Client: The target is 2-amino-4-hydroxy-6-hydroxymethyldihydropteridine diphosphokinase from a Solirubrobacterales bacterium: MSSERQVYLGLGSNIGDRYGHLADAIDRLAEKGLVIEAVSSAWETEPVGEILDQPDFLNAAIRVRSDLDPEPLLDLLKSVEADLGRETGRPRHSPRVIDVDLLLMGGLVYESDRLRLPHRETTSRRFVLAPLLELDPDLALPDGTKLADAMAELEADPGGAGAGQQIRRAGPVKRDATDSGDATGSR

The starting nanobody, numbered sequentially along its chain, is: QVQLQESGGGLVQAGESLRLSCAASGGTLSRYDMGWFRQAPGKEREFVASIFRKGGSTYAMDFVKGRFTISRDNSKNTLYLQMNSLKPEDTAVYYCAATSYYPIRDNPESYDYWGQGTQVTVSS

Predicted complex (target, then binder):
């Protein structure tokens, strides 16, 4: 059995060029050696109980293949967040331009001070479930919980945990315009 | 709009090799995520292999792993599929596909541009 696993990551951005931040994160993860198998559409969400003038979050999920153990993989993800934060020139302690969350690593159940797998928010947020189900409609947690069932539970309880979690599909994640040859010379 | 044209198909004996080409025009191939799909008669179009634009990582289905190799030559604006140890089960029309968006790499619906296909027939 290969130690290589399918890994599901959550991506989120609500500052600046949100699509560009998602694209930059995906490309950087690939450059650092993760095999990008699938990228969901972008999904737009409204921040819960926050300042009303904040932009909506743009979220996506990706499926990658990696042979890294959980803690080294987390370190890689955090380095991508940090690199992209520095590249924007934002002051220290500014909100991150990109969040990269480790959600699932195959059937692995894991816990340390820094990391829990499955990620504890995997089944409680529509902005996590929707993109994951787009990638794999049959996706389940190691304990057998189907994510489609978790999504249905949120939708069936309008006054519960799912209340106020409005999301919409915002279309496929776009490549950086500077990298797209199609925009400049397609014929 | 990028246009894709496959070539290199034909009739071969089981165990032989074949190299498919996909020439791109009207766009720069290196700016796309590219993949190969195939379709046997009466079956749905099936993912074979893809190459990611950044970093060039490849992803292939288990049934071709170790036998097929996807590659690209940016100087010739051409994608390749080297198919070794061919089996009768590999008989299909092979399609080249491209997208300017980040794809679900094994999902044909993620790809915006398609070639017309090239027939590969593997006899016993």

Consultant: All structures and binding effects here are computed predictions rather than laboratory measurements.

Client: Does the candidate G26→S + R53→F + R105→W weaken or strengthen the binder's association with the target?

Consultant: It weakens it greatly, by prediction. In CDR2, the binder's R53 forms a salt bridge with target D179, while F53 finds no lasting partner. In CDR3, R105 hydrogen-bonds to the backbone of target strand residues I36 and E37, while W105 only rests against E37. Position 26 has no steady contact either way. The binder shifts and loses other links, including the salt bridge from its D106 to target R63. No single swap can take the blame, and the starting design remains the incumbent.

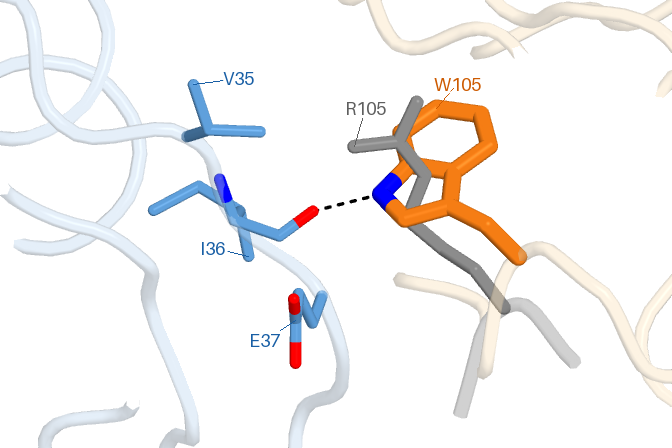
R105→W beside target V35, I36 and E37, with the old side chain gray, the new one orange and target residues blue. The close-ups each come from a single predicted structure, whose polar contacts are dashed; a bond that most other predictions lack is treated as absent in the text.

Client: Suppose I introduce R105→L. What happens to binding?

Consultant: Predicted binding increases, and this candidate becomes the incumbent. Leucine keeps the backbone hydrogen bond to target E37 and trades the bond to I36 for packing against it, which suggests that a nonpolar side chain suits this strand. The pose adjusts: binder F52 reaches target I26, binder D33 loses its salt bridge to target R175, and binder R53 no longer sits near that arginine's like charge.

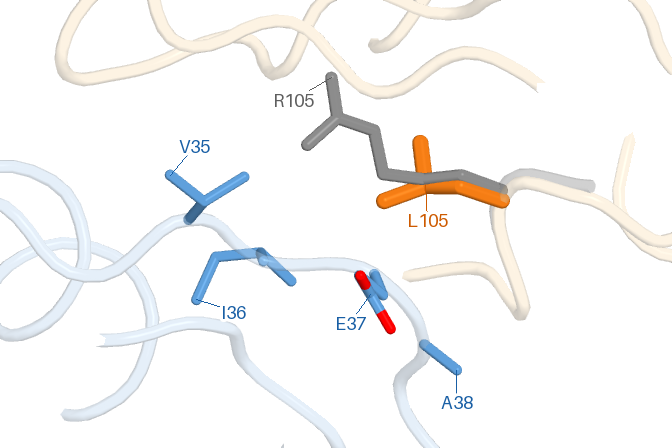
R105→L beside target V35, I36, E37 and A38.

Client: Up, down or flat: how does Y101→E affect binding?

Consultant: Sharply down, as modelled. The binder's Y101, in CDR3, lies against P172 and K174 in a target loop. Glutamate keeps only the proline contact and forms no salt bridge with the lysine. The broad ring probably offers a packing surface that an opposite charge cannot replace.

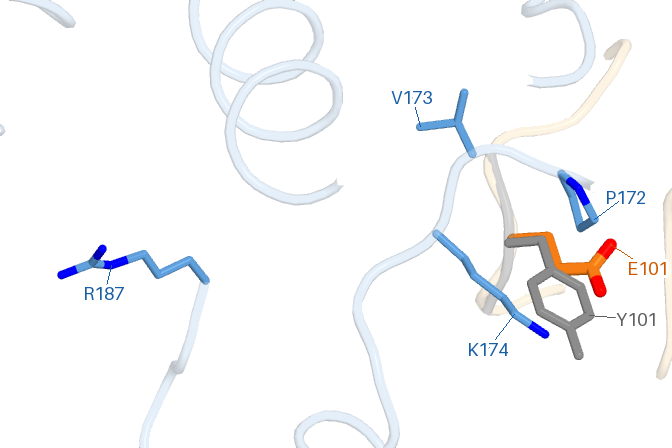
Y101→E beside target P172, V173 and K174.

Client: Does L105→K weaken or strengthen the association?

Consultant: It is predicted to weaken it greatly. Leucine's contacts with target I36 and E37 disappear, and in a shifted pose lysine lies against A38 and L135, with a backbone bond to V39. The binder's I104 loses those same two packing partners and meets target E134 instead. This rearrangement of CDR3 is the likely cost, so L105 stays.

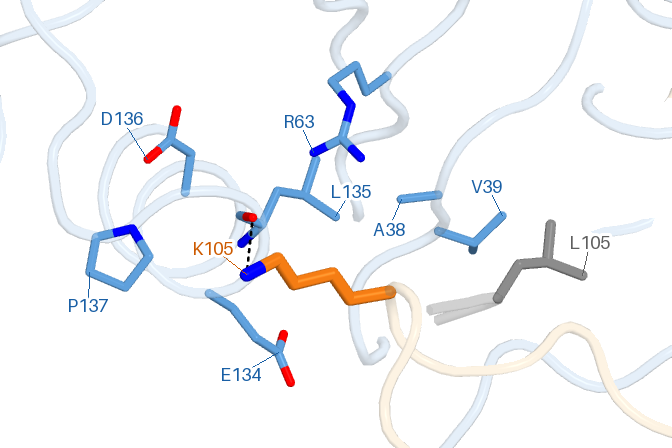
L105→K near target A38, V39, E134 and L135, with the old binder laid onto the new pose.

Client: What happens to binding if I introduce Y59→R?

Consultant: Expected binding decreases steeply. The binder's Y59, in CDR2, rests against target E37. Arginine might seem a natural partner for that acid, but this candidate has no reliable modelled position on the target. The ring's packing may matter more than charge pairing, though there are no new contacts to confirm it.

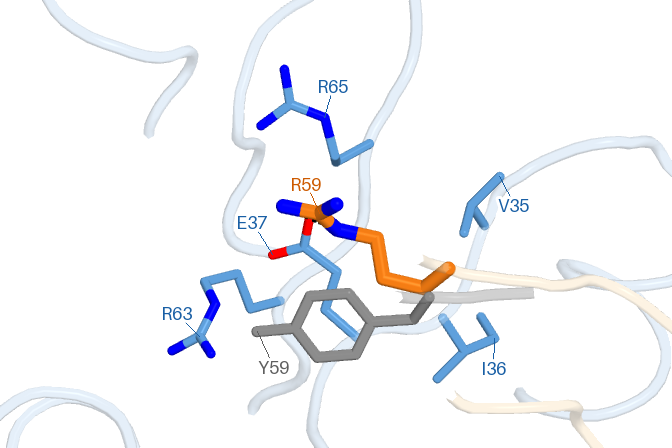
Y59→R near target V35, E37, R63 and R65.

Client: Is binding up, down or flat with D33→F + Y101→E + D106→E?

Consultant: Far down, in the prediction. Binder position 33 has no steady contact before or after, and E106 preserves the salt bridge to target R63. E101 again loses target K174, while the binder's Y102 and I104 lose packing with target D27 and A38, respectively. Added contacts from binder Y59 do not compensate. Since Y101→E is damaging alone, it is the main suspect, and the other two swaps cannot be judged here.

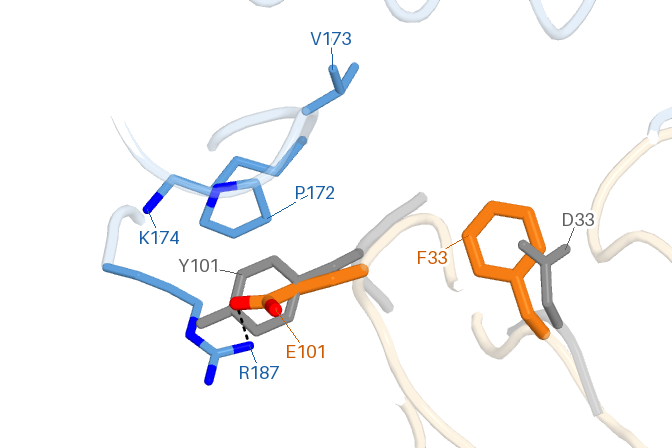
Y101→E and D33→F, with target P172, V173 and K174.

Client: Does I104→Y weaken or strengthen the association?

Consultant: It weakens it severely, by prediction. The binder's I104, in CDR3, fits against target A38 and L135, nonpolar residues from a strand and a helix. With tyrosine, no dependable bound arrangement emerges. A long ring with a polar tip plausibly fits this patch poorly.

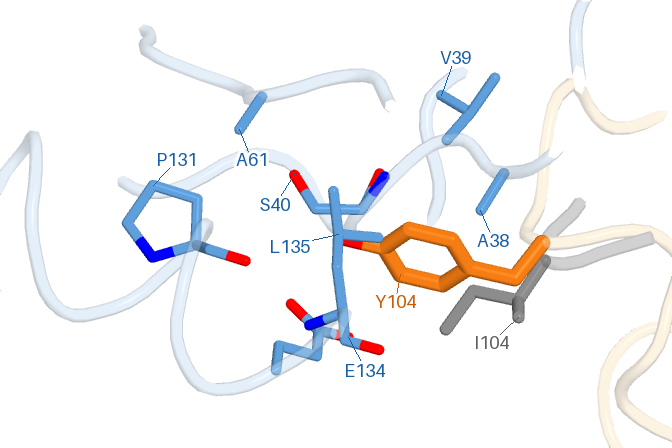
I104→Y near target A38, V39, E134 and L135, with the variant laid onto the incumbent's pose.

Client: Say I introduce S57→T. What happens to binding?

Consultant: Predicted binding stays about where it is. The binder's S57, in CDR2, sits against target V35, whereas threonine only grazes A30, L34, V35 and I36. The extra methyl group seems tolerated without adding anything useful, so the incumbent keeps serine.

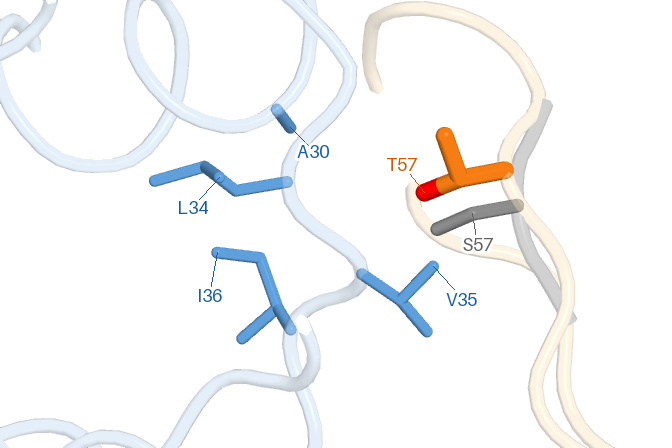
S57→T beside target A30, L34, V35 and I36.

Client: Up, down or flat for T58→Y?

Consultant: Down by a wide margin, as computed. The binder's T58 only brushes target V35, yet the tyrosine candidate cannot be placed with confidence. So faint a contact does not explain so large a loss.

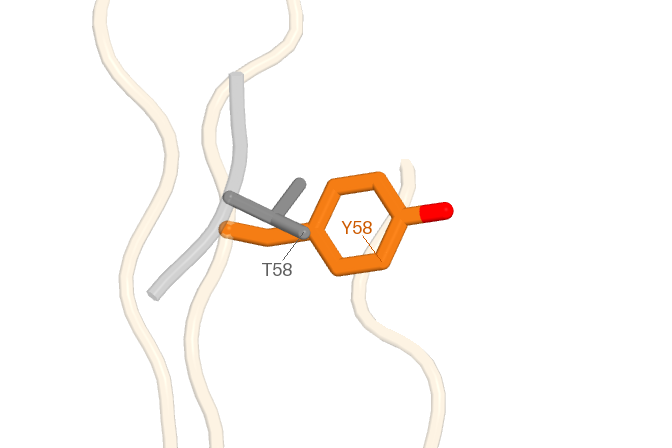
T58→Y with the variant laid onto the incumbent's pose and no target residue close enough to draw.

Client: Does Y102→D weaken or strengthen the association?

Consultant: It is expected to weaken it drastically. The binder's Y102, in CDR3, touches target helix residues A23, I26 and D27, strand residue V39, and loop residues V173 and K174. It also hydrogen-bonds to D27 and R175 and pairs backbones with V173. Aspartate leaves no trustworthy pose. It is probably too short to span this site, and it would bring a negative charge near D27.

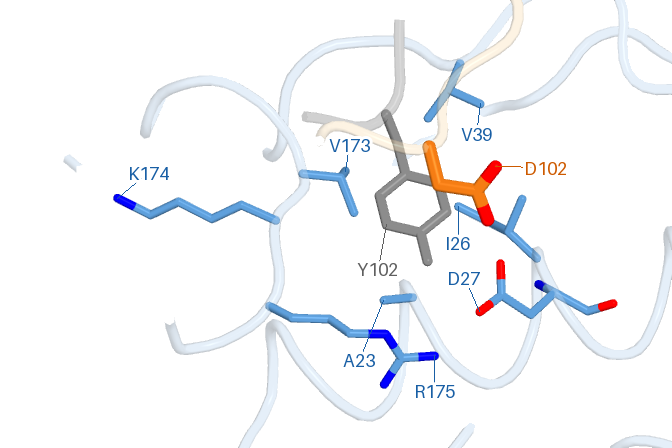
Y102→D among target A23, I26, D27, V39 and V173, with the variant laid onto the incumbent's pose.

Client: What happens to binding with R31→Y + K54→H + L105→F?

Consultant: Modelled binding decreases greatly, and the binder's placement becomes uncertain. In the incumbent, R31 has no steady partner, K54 lies against target D27 and E31, and L105 covers target I36 and E37. Replacing lysine with a mostly neutral histidine beside two acids could be costly, but this candidate cannot separate the three swaps.

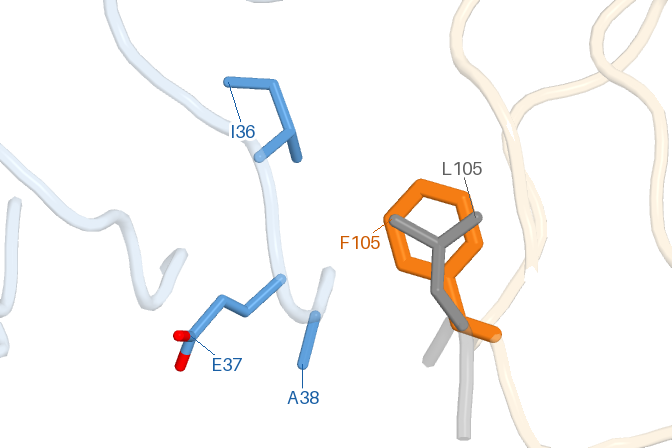
L105→F beside target I36, E37 and A38.

Client: Up, down or flat: how does S57→I + Y59→K + L105→Y affect binding?

Consultant: Steeply down, by prediction. The three binder residues being replaced line the target strand from V35 to E37, and changing them together leaves no convincing complex. Y59→K resembles Y59→R in trading a ring for a positive charge, which makes it a suspect, although either of the other swaps could contribute.

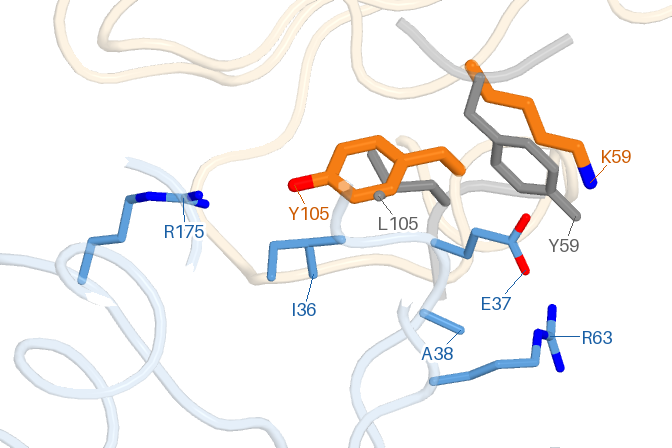
L105→Y and Y59→K near target I36, E37, A38 and R63.

Client: Does I104→V weaken or strengthen the association?

Consultant: It weakens the predicted association greatly. Valine is just one carbon smaller than the isoleucine that meets target A38 and L135, yet the candidate has no reliable pose. With tyrosine also faring badly, I infer that this patch needs a close match in size and shape.

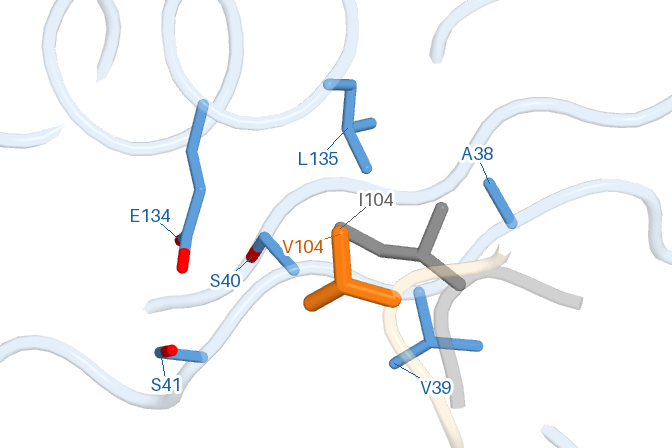
I104→V near target A38, V39, E134 and L135.

Client: If I introduce D106→E alone, what happens to binding?

Consultant: Computed binding increases, so E106 joins L105 in the incumbent. Either acid at this CDR3 position forms a salt bridge with target R63. Glutamate's extra methylene may let the charges meet more comfortably, but no new contact accounts for the gain, and binder L105 even loses its packing with target I36. The earlier candidate that combined this swap with Y101→E therefore concealed a useful change.

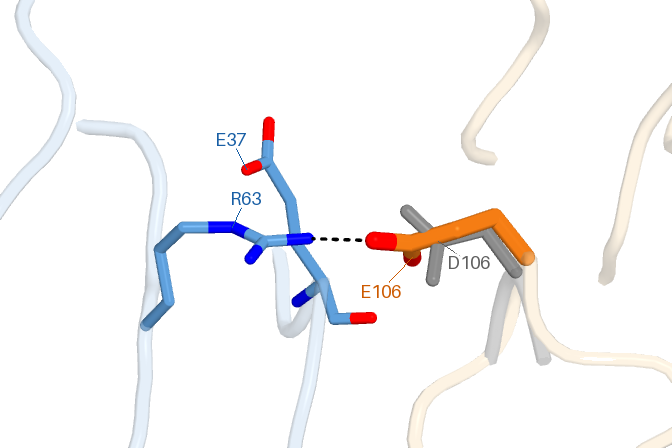
D106→E beside target E37 and R63.

Client: Is K54→I up, down or flat?

Consultant: Far down, as predicted. The binder's K54, in CDR2, lies against target D27, while isoleucine touches both D27 and E31. That extra contact puts a nonpolar group against an acidic helix face and removes a complementary positive charge, which probably explains the loss. K54 stays.

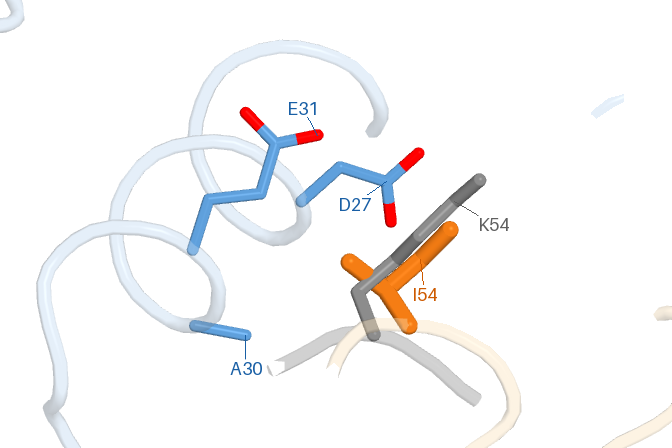
K54→I beside target D27, A30 and E31.

Client: Does D33→F + L105→F + S110→N weaken or strengthen the association?

Consultant: It strengthens it, in the prediction, and all three swaps enter the incumbent. F105 keeps the backbone bond and packing with target E37 and regains I36. Binder positions 33 and 110 have no lasting target contact before or after. Elsewhere, binder Y59 gains target V35 and framework residue K65 forms a salt bridge with target E4. The binder's K54 and S57 lose their packing, and its R53 again approaches target R175. The F105 ring is a plausible contributor, but the credit belongs to the set. Its presence here also suggests that the earlier loss with R31→Y + K54→H + L105→F is not due to phenylalanine alone.

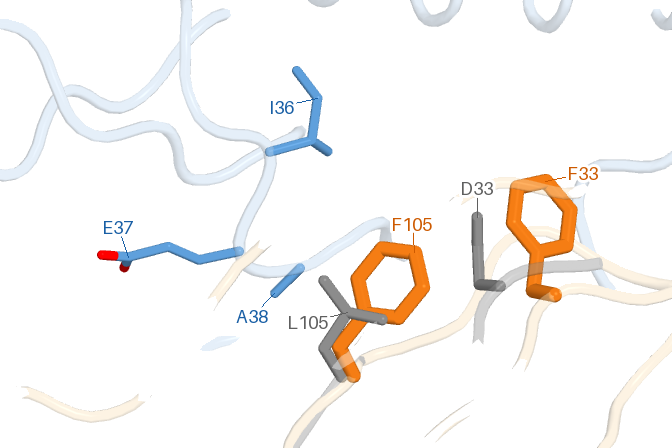
L105→F and D33→F, with target I36, E37 and A38.

Client: Suppose I introduce Y102→W + I104→L + E109→D. What happens to binding?

Consultant: Expected binding decreases sharply, with no dependable placement. Each swap looks conservative, and binder E109 has no steady contact to lose. However, tryptophan is bulkier than Y102 and lacks its hydroxyl for bonding to target D27, while leucine branches differently from I104 against target A38 and L135. Either could spoil a close fit, though neither is isolated here.

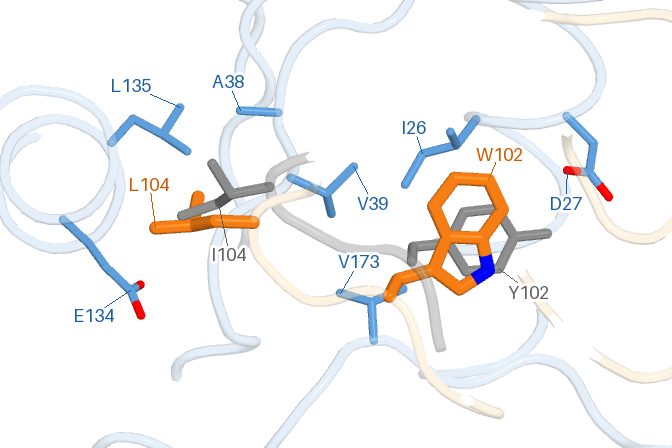
Y102→W and I104→L among target I26, D27, A38, V39, L135 and V173.

Client: Up, down or flat for S57→L?

Consultant: Heavily down, as modelled. In this incumbent, S57 only skims target A30 and E31, and with leucine the bound arrangement becomes uncertain. Given that threonine is tolerated in an earlier incumbent, there may be room here only for a small side chain.

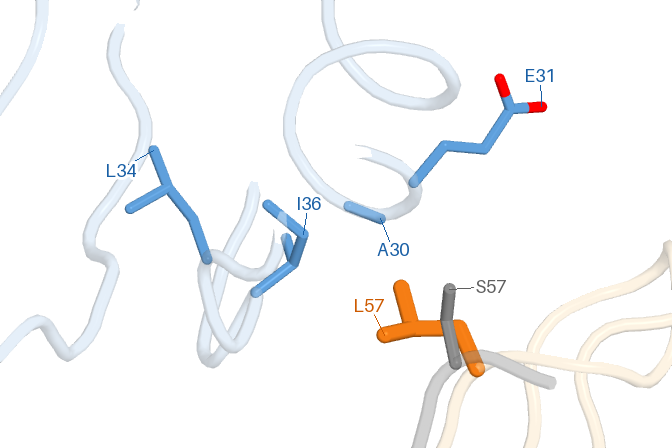
S57→L near target A30, E31, L34 and I36, with the variant laid onto the incumbent's pose.

Client: Which design is best overall?

Consultant: The incumbent carrying D33→F + L105→F + D106→E + S110→N, where position 105 has gone from arginine through leucine to phenylalanine. It is predicted to bind far better than the start, with a confidently modelled interface. Its sequence is: QVQLQESGGGLVQAGESLRLSCAASGGTLSRYFMGWFRQAPGKEREFVASIFRKGGSTYAMDFVKGRFTISRDNSKNTLYLQMNSLKPEDTAVYYCAATSYYPIFENPENYDYWGQGTQVTVSS

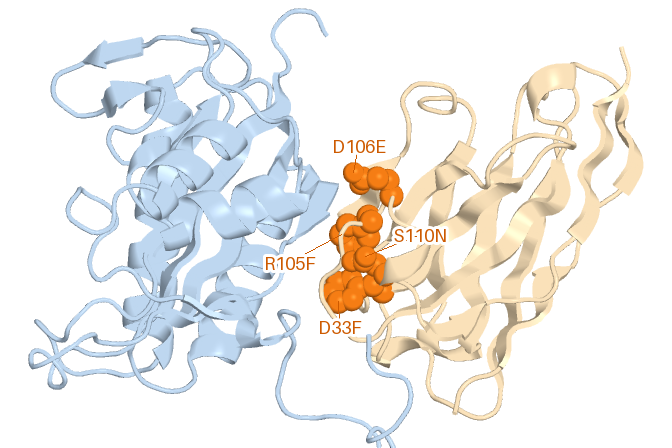
The whole final complex, with the target pale blue, the binder pale orange and side chains that differ from the start as orange spheres.

Client: What does this target want from a binder?

Consultant: The predictions favor a closely fitted CDR3. The binder's Y101 covers target P172 and K174, and Y102 bridges helix, strand and loop while hydrogen-bonding to target D27. Binder P103 and F105 pair backbones with target V39 and E37. Position 104 favors isoleucine against target A38 and L135, position 105 a nonpolar leucine or phenylalanine over I36 and E37, and position 106 an acid facing R63, preferably glutamate.

In CDR2, they favor keeping the aromatic F52 against target I26, A30 and I36, and Y59 against V35 and E37, along with lysine at 54, a small residue at 57 and threonine at 58. They argue against replacing the interface tyrosines with charged residues, putting lysine at 105, adding bulk at 57 or 58, or assuming that even a similar side chain can stand in for I104.